# Designing a minibinder for a DUF6508 protein

The target is a DUF6508 domain-containing protein from Actinomycetes, possibly just one domain of it.

Target sequence: MDAIPLIAAGIELLESGYVVEWTPSRETASGTITMPYPRYDSRLLEALSSASQLVGTDFDYVSHVDEVAGLNVKEMSRANLSTFLTWVQRSERFCDGAIDGFVQDGRVLQALRRAIELGSNAGARPMS

Starting minibinder: EVRVRLERYGDYYVLRLRAPRGFLQARFREDPDEDEVPATFYLGGLRIRVPMPRELDRDSILRLLDRVEEALERIDDDDPDARFHFDKVRRALQ

The two are predicted to dock like this:
Amino acid sequence: MDAIPLIAAGIELLESGYVVEWTPSRETASGTITMPYPRYDSRLLEALSSASQLVGTDFDYVSHVDEVAGLNVKEMSRANLSTFLTWVQRSERFCDGAIDGFVQDGRVLQALRRAIELGSNAGARPMS
Amino acid sequence: EVRVRLERYGDYYVLRLRAPRGFLQARFREDPDEDEVPATFYLGGLRIRVPMPRELDRDSILRLLDRVEEALERIDDDDPDARFHFDKVRRALQ
């Protein structure tokens, strides 16, 4: 499936007031306790993945996060956005719910919208 | 500014540290018979186990992170993502 429709579906999800669901803690039959973790809607995860597919992945994002962390997401370049999206998605590996934090502060929605803008203009000539 | 959250689930705790640019999470099990319990920090693919004191205040968390840093420095397989997240959280907490 093309990336833009998938990104758009994620945007629609977020605009509808999507709230990330967290599983409850529960005791298993063996007596162990399962910890809460976020259950992200597949449309959100697919939109993030598709946005990275469209604008690129920054495999060296740790060198660039300081540059992008304070930028207005709505005005990011393709390179900045690739760093930002990589940072958002990779952060979940270090703390359950890191993506949820970026959802709640509105930057995921802004990034998905920006990815469509940049991807829709892929044939446009860069400014000199 | 670091957002520190400690969540309890039975005898288990999850410590979440969220800084503006980096994120850390640890898990540990309460043991009333021990002064320190092992805490496991999950740093991408790395698991770092360090002793953790019973009381968690800012100073004890900073000392805990000192132990994690010492463990990270002994690892040959340098994971720049893990070091980045750790450094950003530690610096913001200081």

Every structure here is computed, and every binding outcome is a prediction drawn from those structures, not a measurement.

## The binder's sheet and the surface around target F94

Would R16->H/G44->Y tighten or loosen the predicted grip on the target? Loosen it, drastically. In the starting design, our first reference, binder R16 rests on the target's W22 and C95, while binder G44 grazes its R93 and F94. The variant has no reliable pose. Histidine may lack the reach, or tyrosine may crowd the loop; the trial cannot separate the two.

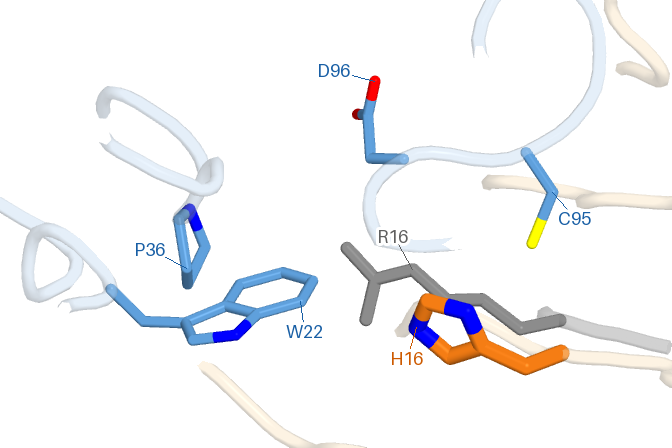
Binder R16->H near target W22, P36, C95 and D96, with the old side chain gray, the new one orange and target residues blue. Throughout, dashed lines are the polar contacts of just the one model drawn; the text goes by what most predictions agree on, which may be fewer bonds.

Might the A82->D variant be expected to bind more poorly? Yes, far poorer binding is expected. A82, on the binder's second helix, only brushes target F94, yet with aspartate no convincing complex forms. A charge is probably costly so close to that hydrophobic ring.

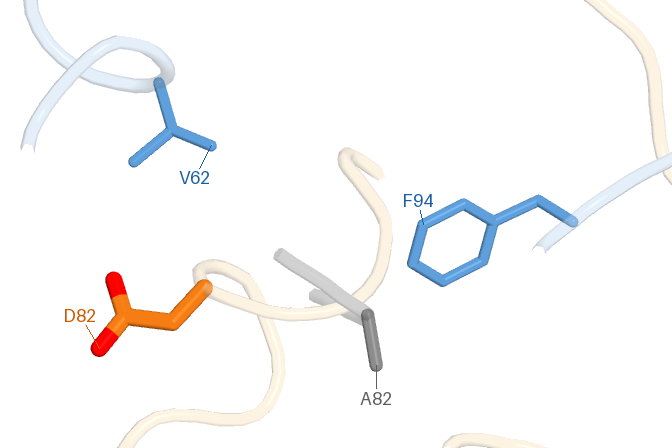
Binder A82->D, laid onto the earlier design's pose, near target V62 and F94.

Up, down, or flat: predicted binding after Y42->K? Up. On the binder's fourth strand, tyrosine hardly meets target R93 and F94. Lysine lies against both, hydrogen-bonds to the target's E92 backbone and forms a salt bridge with its D96. A flexible chain with a positive tip seems well matched to these oxygens. Binder G44 also gains a backbone hydrogen bond to target R93. This becomes the reference.

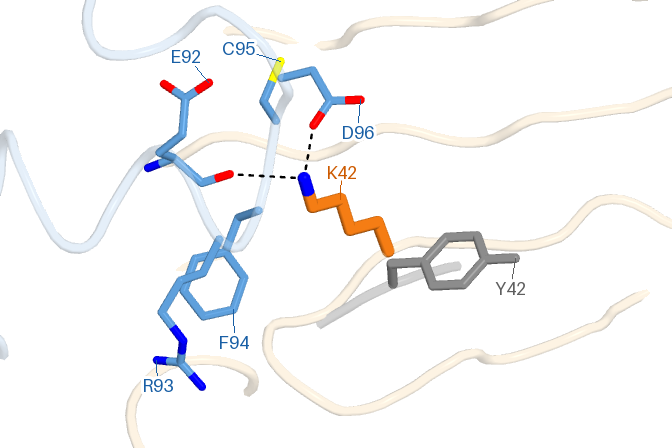
Binder Y42->K beside target E92, R93, F94, C95 and D96.

Does K42->Y/D81->E/K88->L strengthen or weaken the modelled hold? It weakens it greatly. Tyrosine gives up the lysine's bonds to target E92 and D96, and leucine drops binder K88's salt bridge to target D66. Binder E81 still engages the target's Y61, F94 and R90, and reaches its V62 but loses the bridge to R93. No single mutation can be assigned the damage.

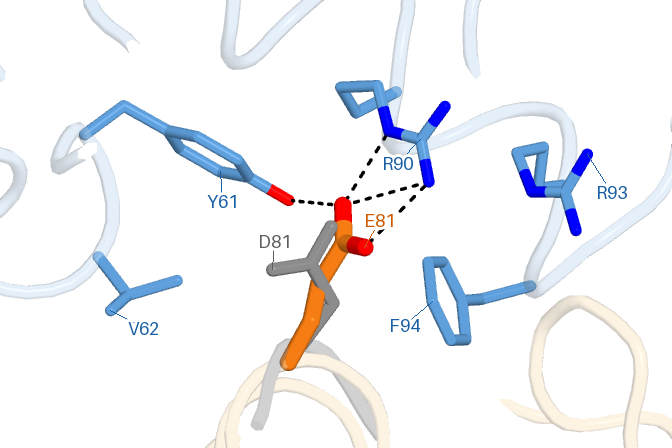
Binder D81->E among target Y61, V62, R90, R93 and F94.

## The loop at binder position 21 and its flanking strands

Should we expect Y12->H/R21->K/F23->P to bind less well? Yes, much less well. In the reference, binder Y12 covers target I33 and M35, binder R21 pairs with target D66, and binder F23 nestles among target W87, S91, C95 and F102. The variant finds no dependable pose. Proline is a natural suspect, since it removes an aromatic ring and fits poorly in strands.

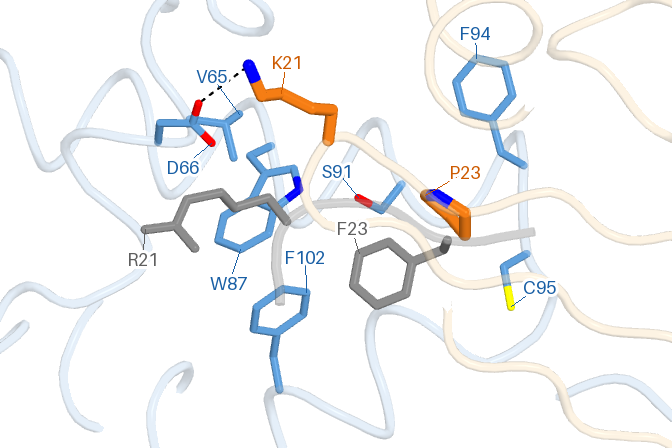
Binder F23->P and R21->K with target V65, D66, W87, S91, F94, C95 and F102.

Does predicted binding rise, fall or stay level after Y12->H/R21->K/R90->K? It rises, and all three mutations enter the reference. Binder H12 still covers target I33 and M35. Binder K21 keeps the salt bridge to target D66, the packing on V65 and A69, and the backbone hydrogen bond to W87. Binder position 90 has no lasting contact either way. The contacts don't explain the gain, but tolerance of H12 and K21 points to proline as the previous trial's problem.

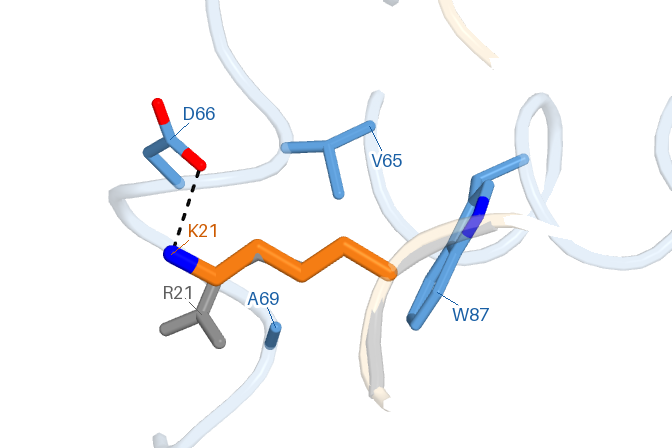
Binder R21->K beside target V65, D66, A69 and W87.

## Around target R90 and R93, and the sheet's contacts

Would G45->D firm up or relax the computed grip? Neither, likely. The binder's loop glycine skims target R93, and aspartate makes a salt bridge with it. Exposed charge pairs often repay little more than the cost of shedding water, which may apply here. G45 stays.

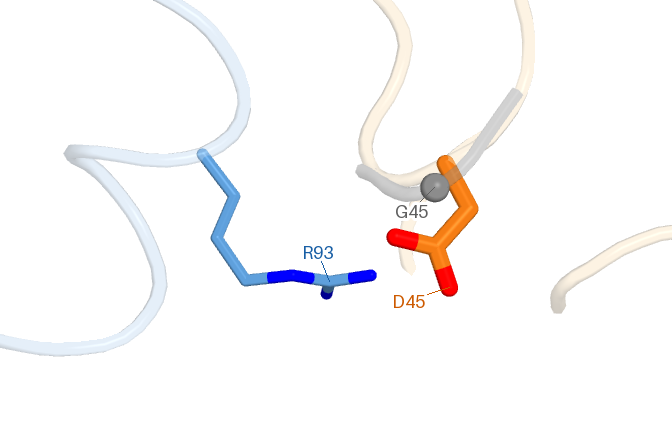
Binder G45->D next to target R93.

Is poorer binding predicted for K42->E/F84->D? Yes, far poorer. No trustworthy pose remains. Glutamate puts a negative charge where binder K42 paired with target D96, and aspartate replaces the ring that binder F84 laid on target V62 and V65. Either mismatch could be enough.

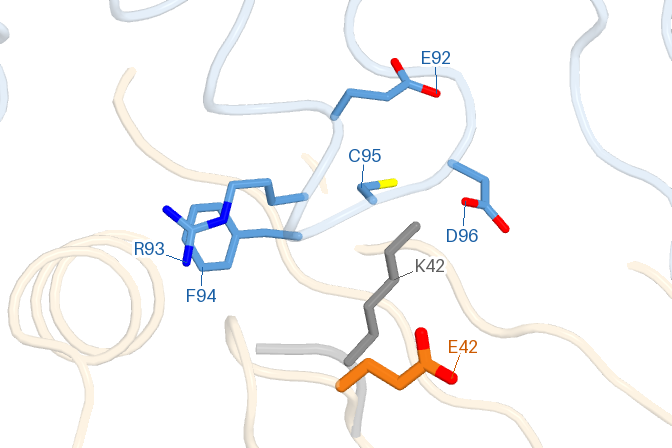
Binder K42->E with target E92, R93, F94, C95 and D96.

Up, down, or flat: modelled binding after E55->R/D81->E? Up, giving a new reference with both mutations. Binder position 55 stays out of steady contact. Binder E81 retains the hydrogen bond to target Y61 and the salt bridge to target R90, and trades the bridge to R93 for packing on V62 and R90. Binder H85 gains a hydrogen bond to target Y61 too. Glutamate's extra length plausibly helps, though R55 may contribute indirectly.

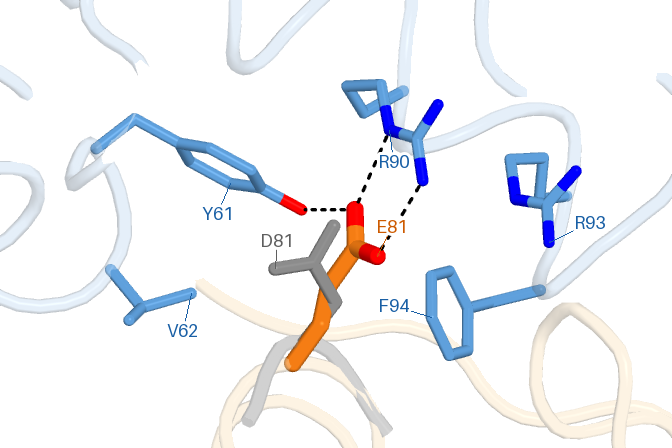
Binder D81->E facing target Y61, V62, R90, R93 and F94.

Would Y9->E/K42->T tighten or loosen the expected hold? Loosen it severely. Binder Y9, on the first strand, had spread across target S25, M35 and P36, a largely nonpolar patch ill suited to glutamate. Threonine is probably too short to reach target D96 as binder K42 does. Together they leave no credible pose.

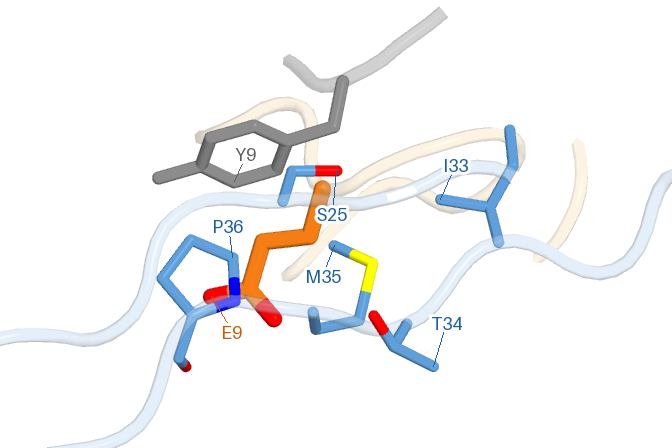
Binder Y9->E, laid onto the earlier design's pose, near target S25, I33, T34, M35 and P36.

Might R18->K be expected to bind more weakly? No; binding should be similar. On the binder's second strand, lysine keeps arginine's packing on target C95 but loses its hydrogen bond to the target's D96 backbone. That bond appears dispensable. The reference keeps R18.

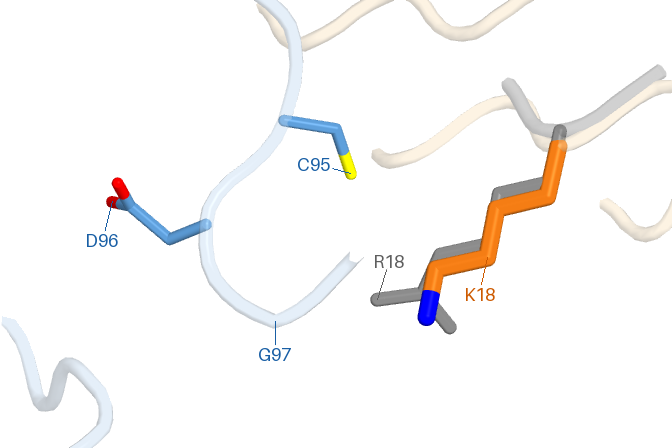
Binder R18->K near target C95, D96 and G97.

## The binder's second helix and target Y61 to D66

Which way does predicted binding move after K42->L/E81->I/K88->L? Sharply down. Three charged binder residues become hydrophobic, removing the partners of target D96, R90 and D66, and the complex cannot be placed with confidence. Greasy side chains seem a poor match for these polar sites, although their separate costs are hidden.

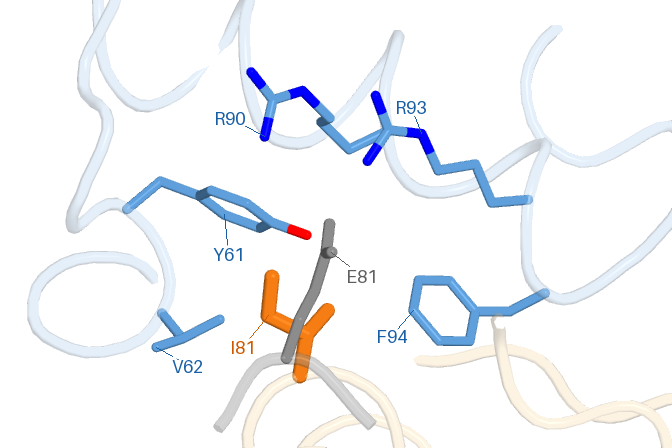
Binder E81->I among target Y61, V62, R90, R93 and F94.

Does E81->D/K88->R tighten or loosen the modelled grip? It loosens it. Binder R88 preserves the salt bridge to target D66. Binder D81 regains the bridge to target R93 but no longer packs on target V62 or R90. Farther off, binder H12, V14 and K21 lose touch with target I33, M35 and V65, respectively. This fits a preference for glutamate without isolating it.

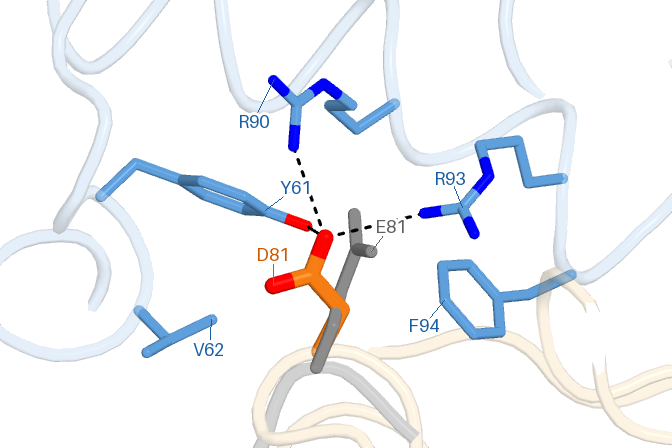
Binder E81->D with target Y61, V62, R90, R93 and F94.

Should K88->L be expected to bind more poorly? Yes, by a wide margin. Binder K88's salt bridge to target D66 disappears, and leucine finds no stable contact. As a lone mutation, it shows that leucine is harmful here, and it may account for much of the loss in the earlier combinations containing it. Whether the missing bridge is the cause is a separate question.

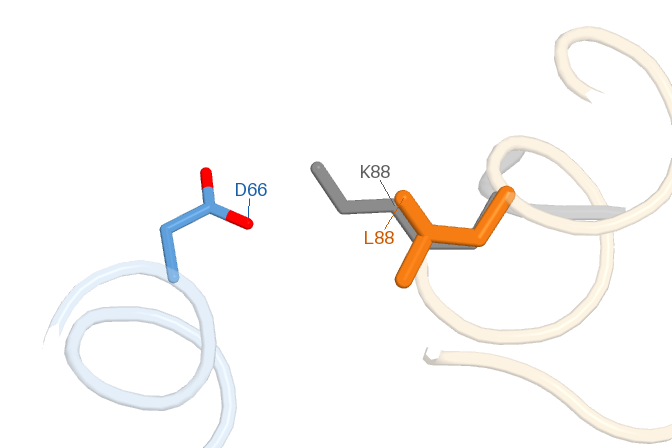
Binder K88->L opposite target D66.

Higher, lower, or level: computed binding after P20->R/E81->D/A82->Q? Much lower. Binder R20 only skims target A69, G70 and W87, where proline skimmed W87. Binder Q82 presses on target F94 more than alanine did, while binder D81 loses packing on target V62 and R90. Binder F23 also leaves target C95, and binder H85 loses its hydrogen bond to target Y61. Extra bulk at 82 may unseat the interface, but the other mutations could share the blame.

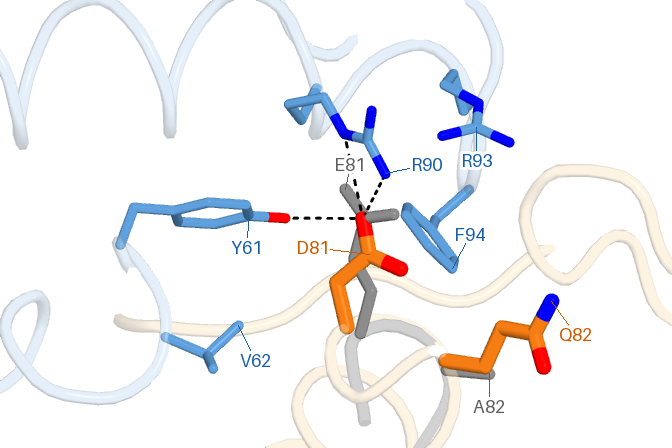
Binder E81->D and A82->Q near target Y61, V62, R90, R93 and F94.

## Sites facing target D66, W87 and C95

Would P20->E/K21->R/K42->G strengthen or weaken the predicted hold? Weaken it. Binder E20 makes only glancing contact with target A69 and W87, and binder R21 reproduces the lysine's contacts. Glycine at 42 forfeits the bonds to target E92 and D96, and binder G44's backbone bond to target R93 goes too. The visible losses thus center on position 42, though replacing the loop's proline may also matter.

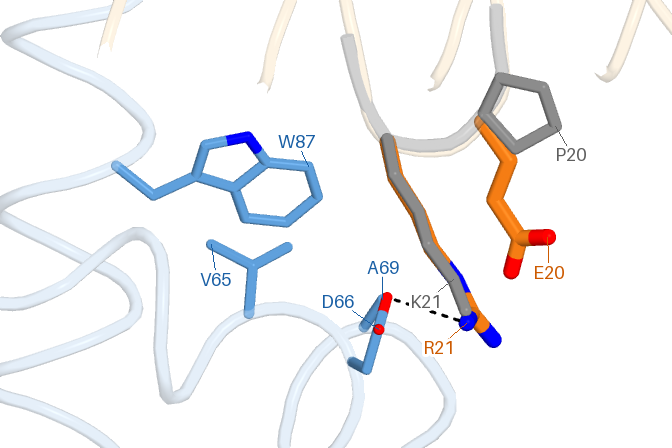
Binder K21->R and P20->E beside target V65, D66, A69 and W87.

Might H12->V/F23->R/R27->Y be expected to bind less well? Yes, poorer binding is expected. Binder V12 still meets target I33 and M35, and binder Y27 rests on M35 as arginine did. Binder R23 holds on to target C95 and F102 but loses phenylalanine's contacts with S91 and A98, while binder R18 lets go of target C95 and D96. A charge in this mostly nonpolar hollow is a plausible cause, not a proven one.

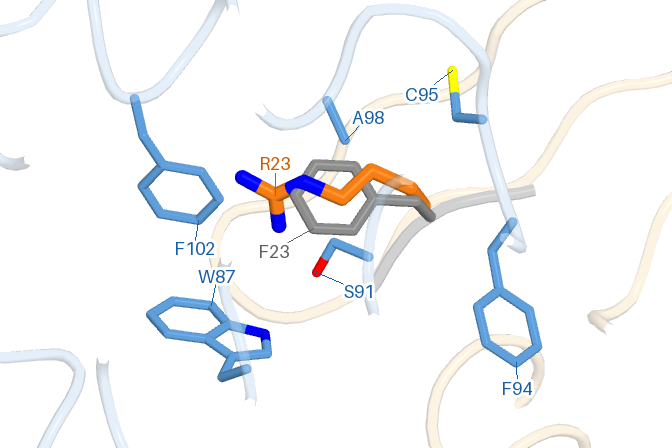
Binder F23->R among target W87, S91, F94, C95, A98 and F102.

Up, down, or flat: predicted binding after K88->N? Flat, so the reference keeps K88. Asparagine, like leucine, loses the salt bridge to target D66 and makes no steady contact, yet it carries no clear penalty. The bridge alone therefore cannot explain leucine's cost. This binder position may simply need a polar side chain.

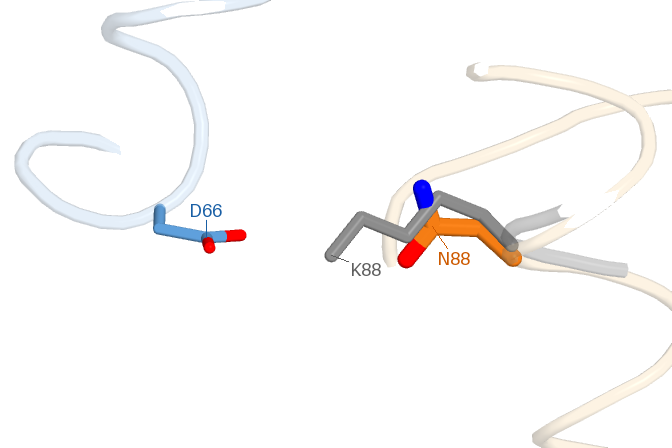
Binder K88->N opposite target D66.

## What this target wants from a binder

The best design carries Y12->H/R21->K/Y42->K/E55->R/D81->E/R90->K. It is predicted to bind far better than the start, with a confidently modelled interface.

Final minibinder: EVRVRLERYGDHYVLRLRAPKGFLQARFREDPDEDEVPATFKLGGLRIRVPMPRRLDRDSILRLLDRVEEALERIDDDDPEARFHFDKVKRALQ

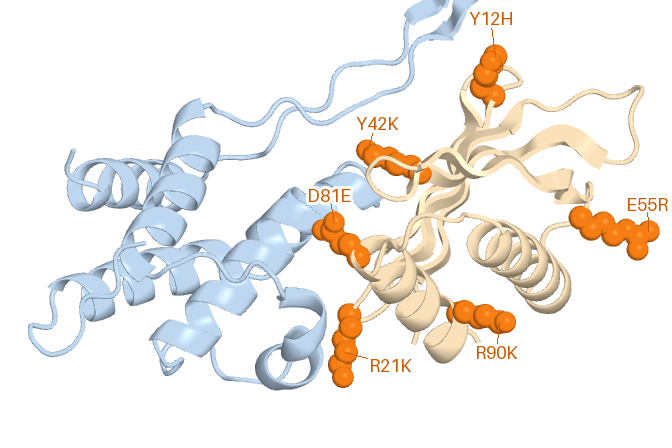
The whole final complex, with the target pale blue, the binder pale orange and side chains that differ from the start as orange spheres.

The predictions most clearly favor lysine at binder position 42, reaching the target's D96 and E92 backbone. Nearby, binder Q25 and G44 hydrogen-bond backbone to backbone with target F94 and R93, while binder L43 and H85 pack on F94.

With less certainty, since the mutations came in groups, they favor glutamate at binder position 81 against target Y61 and R90, and a long side chain such as arginine at 16 against target W22 and C95. They also favor aromatic rings on the nonpolar patches: binder Y9 on target M35 and P36, binder F23 by target C95 and F102, and binder F84 on target V62 and V65. Lysine or arginine can face target D66 from binder position 21, and a polar residue seems sufficient at 88.

The predictions argue directly against aspartate at binder position 82 and leucine at 88, and more tentatively against proline at 23 or charges in place of those aromatic rings. They do not reward every salt bridge: adding one at binder position 45, or removing one with asparagine at 88, changes little.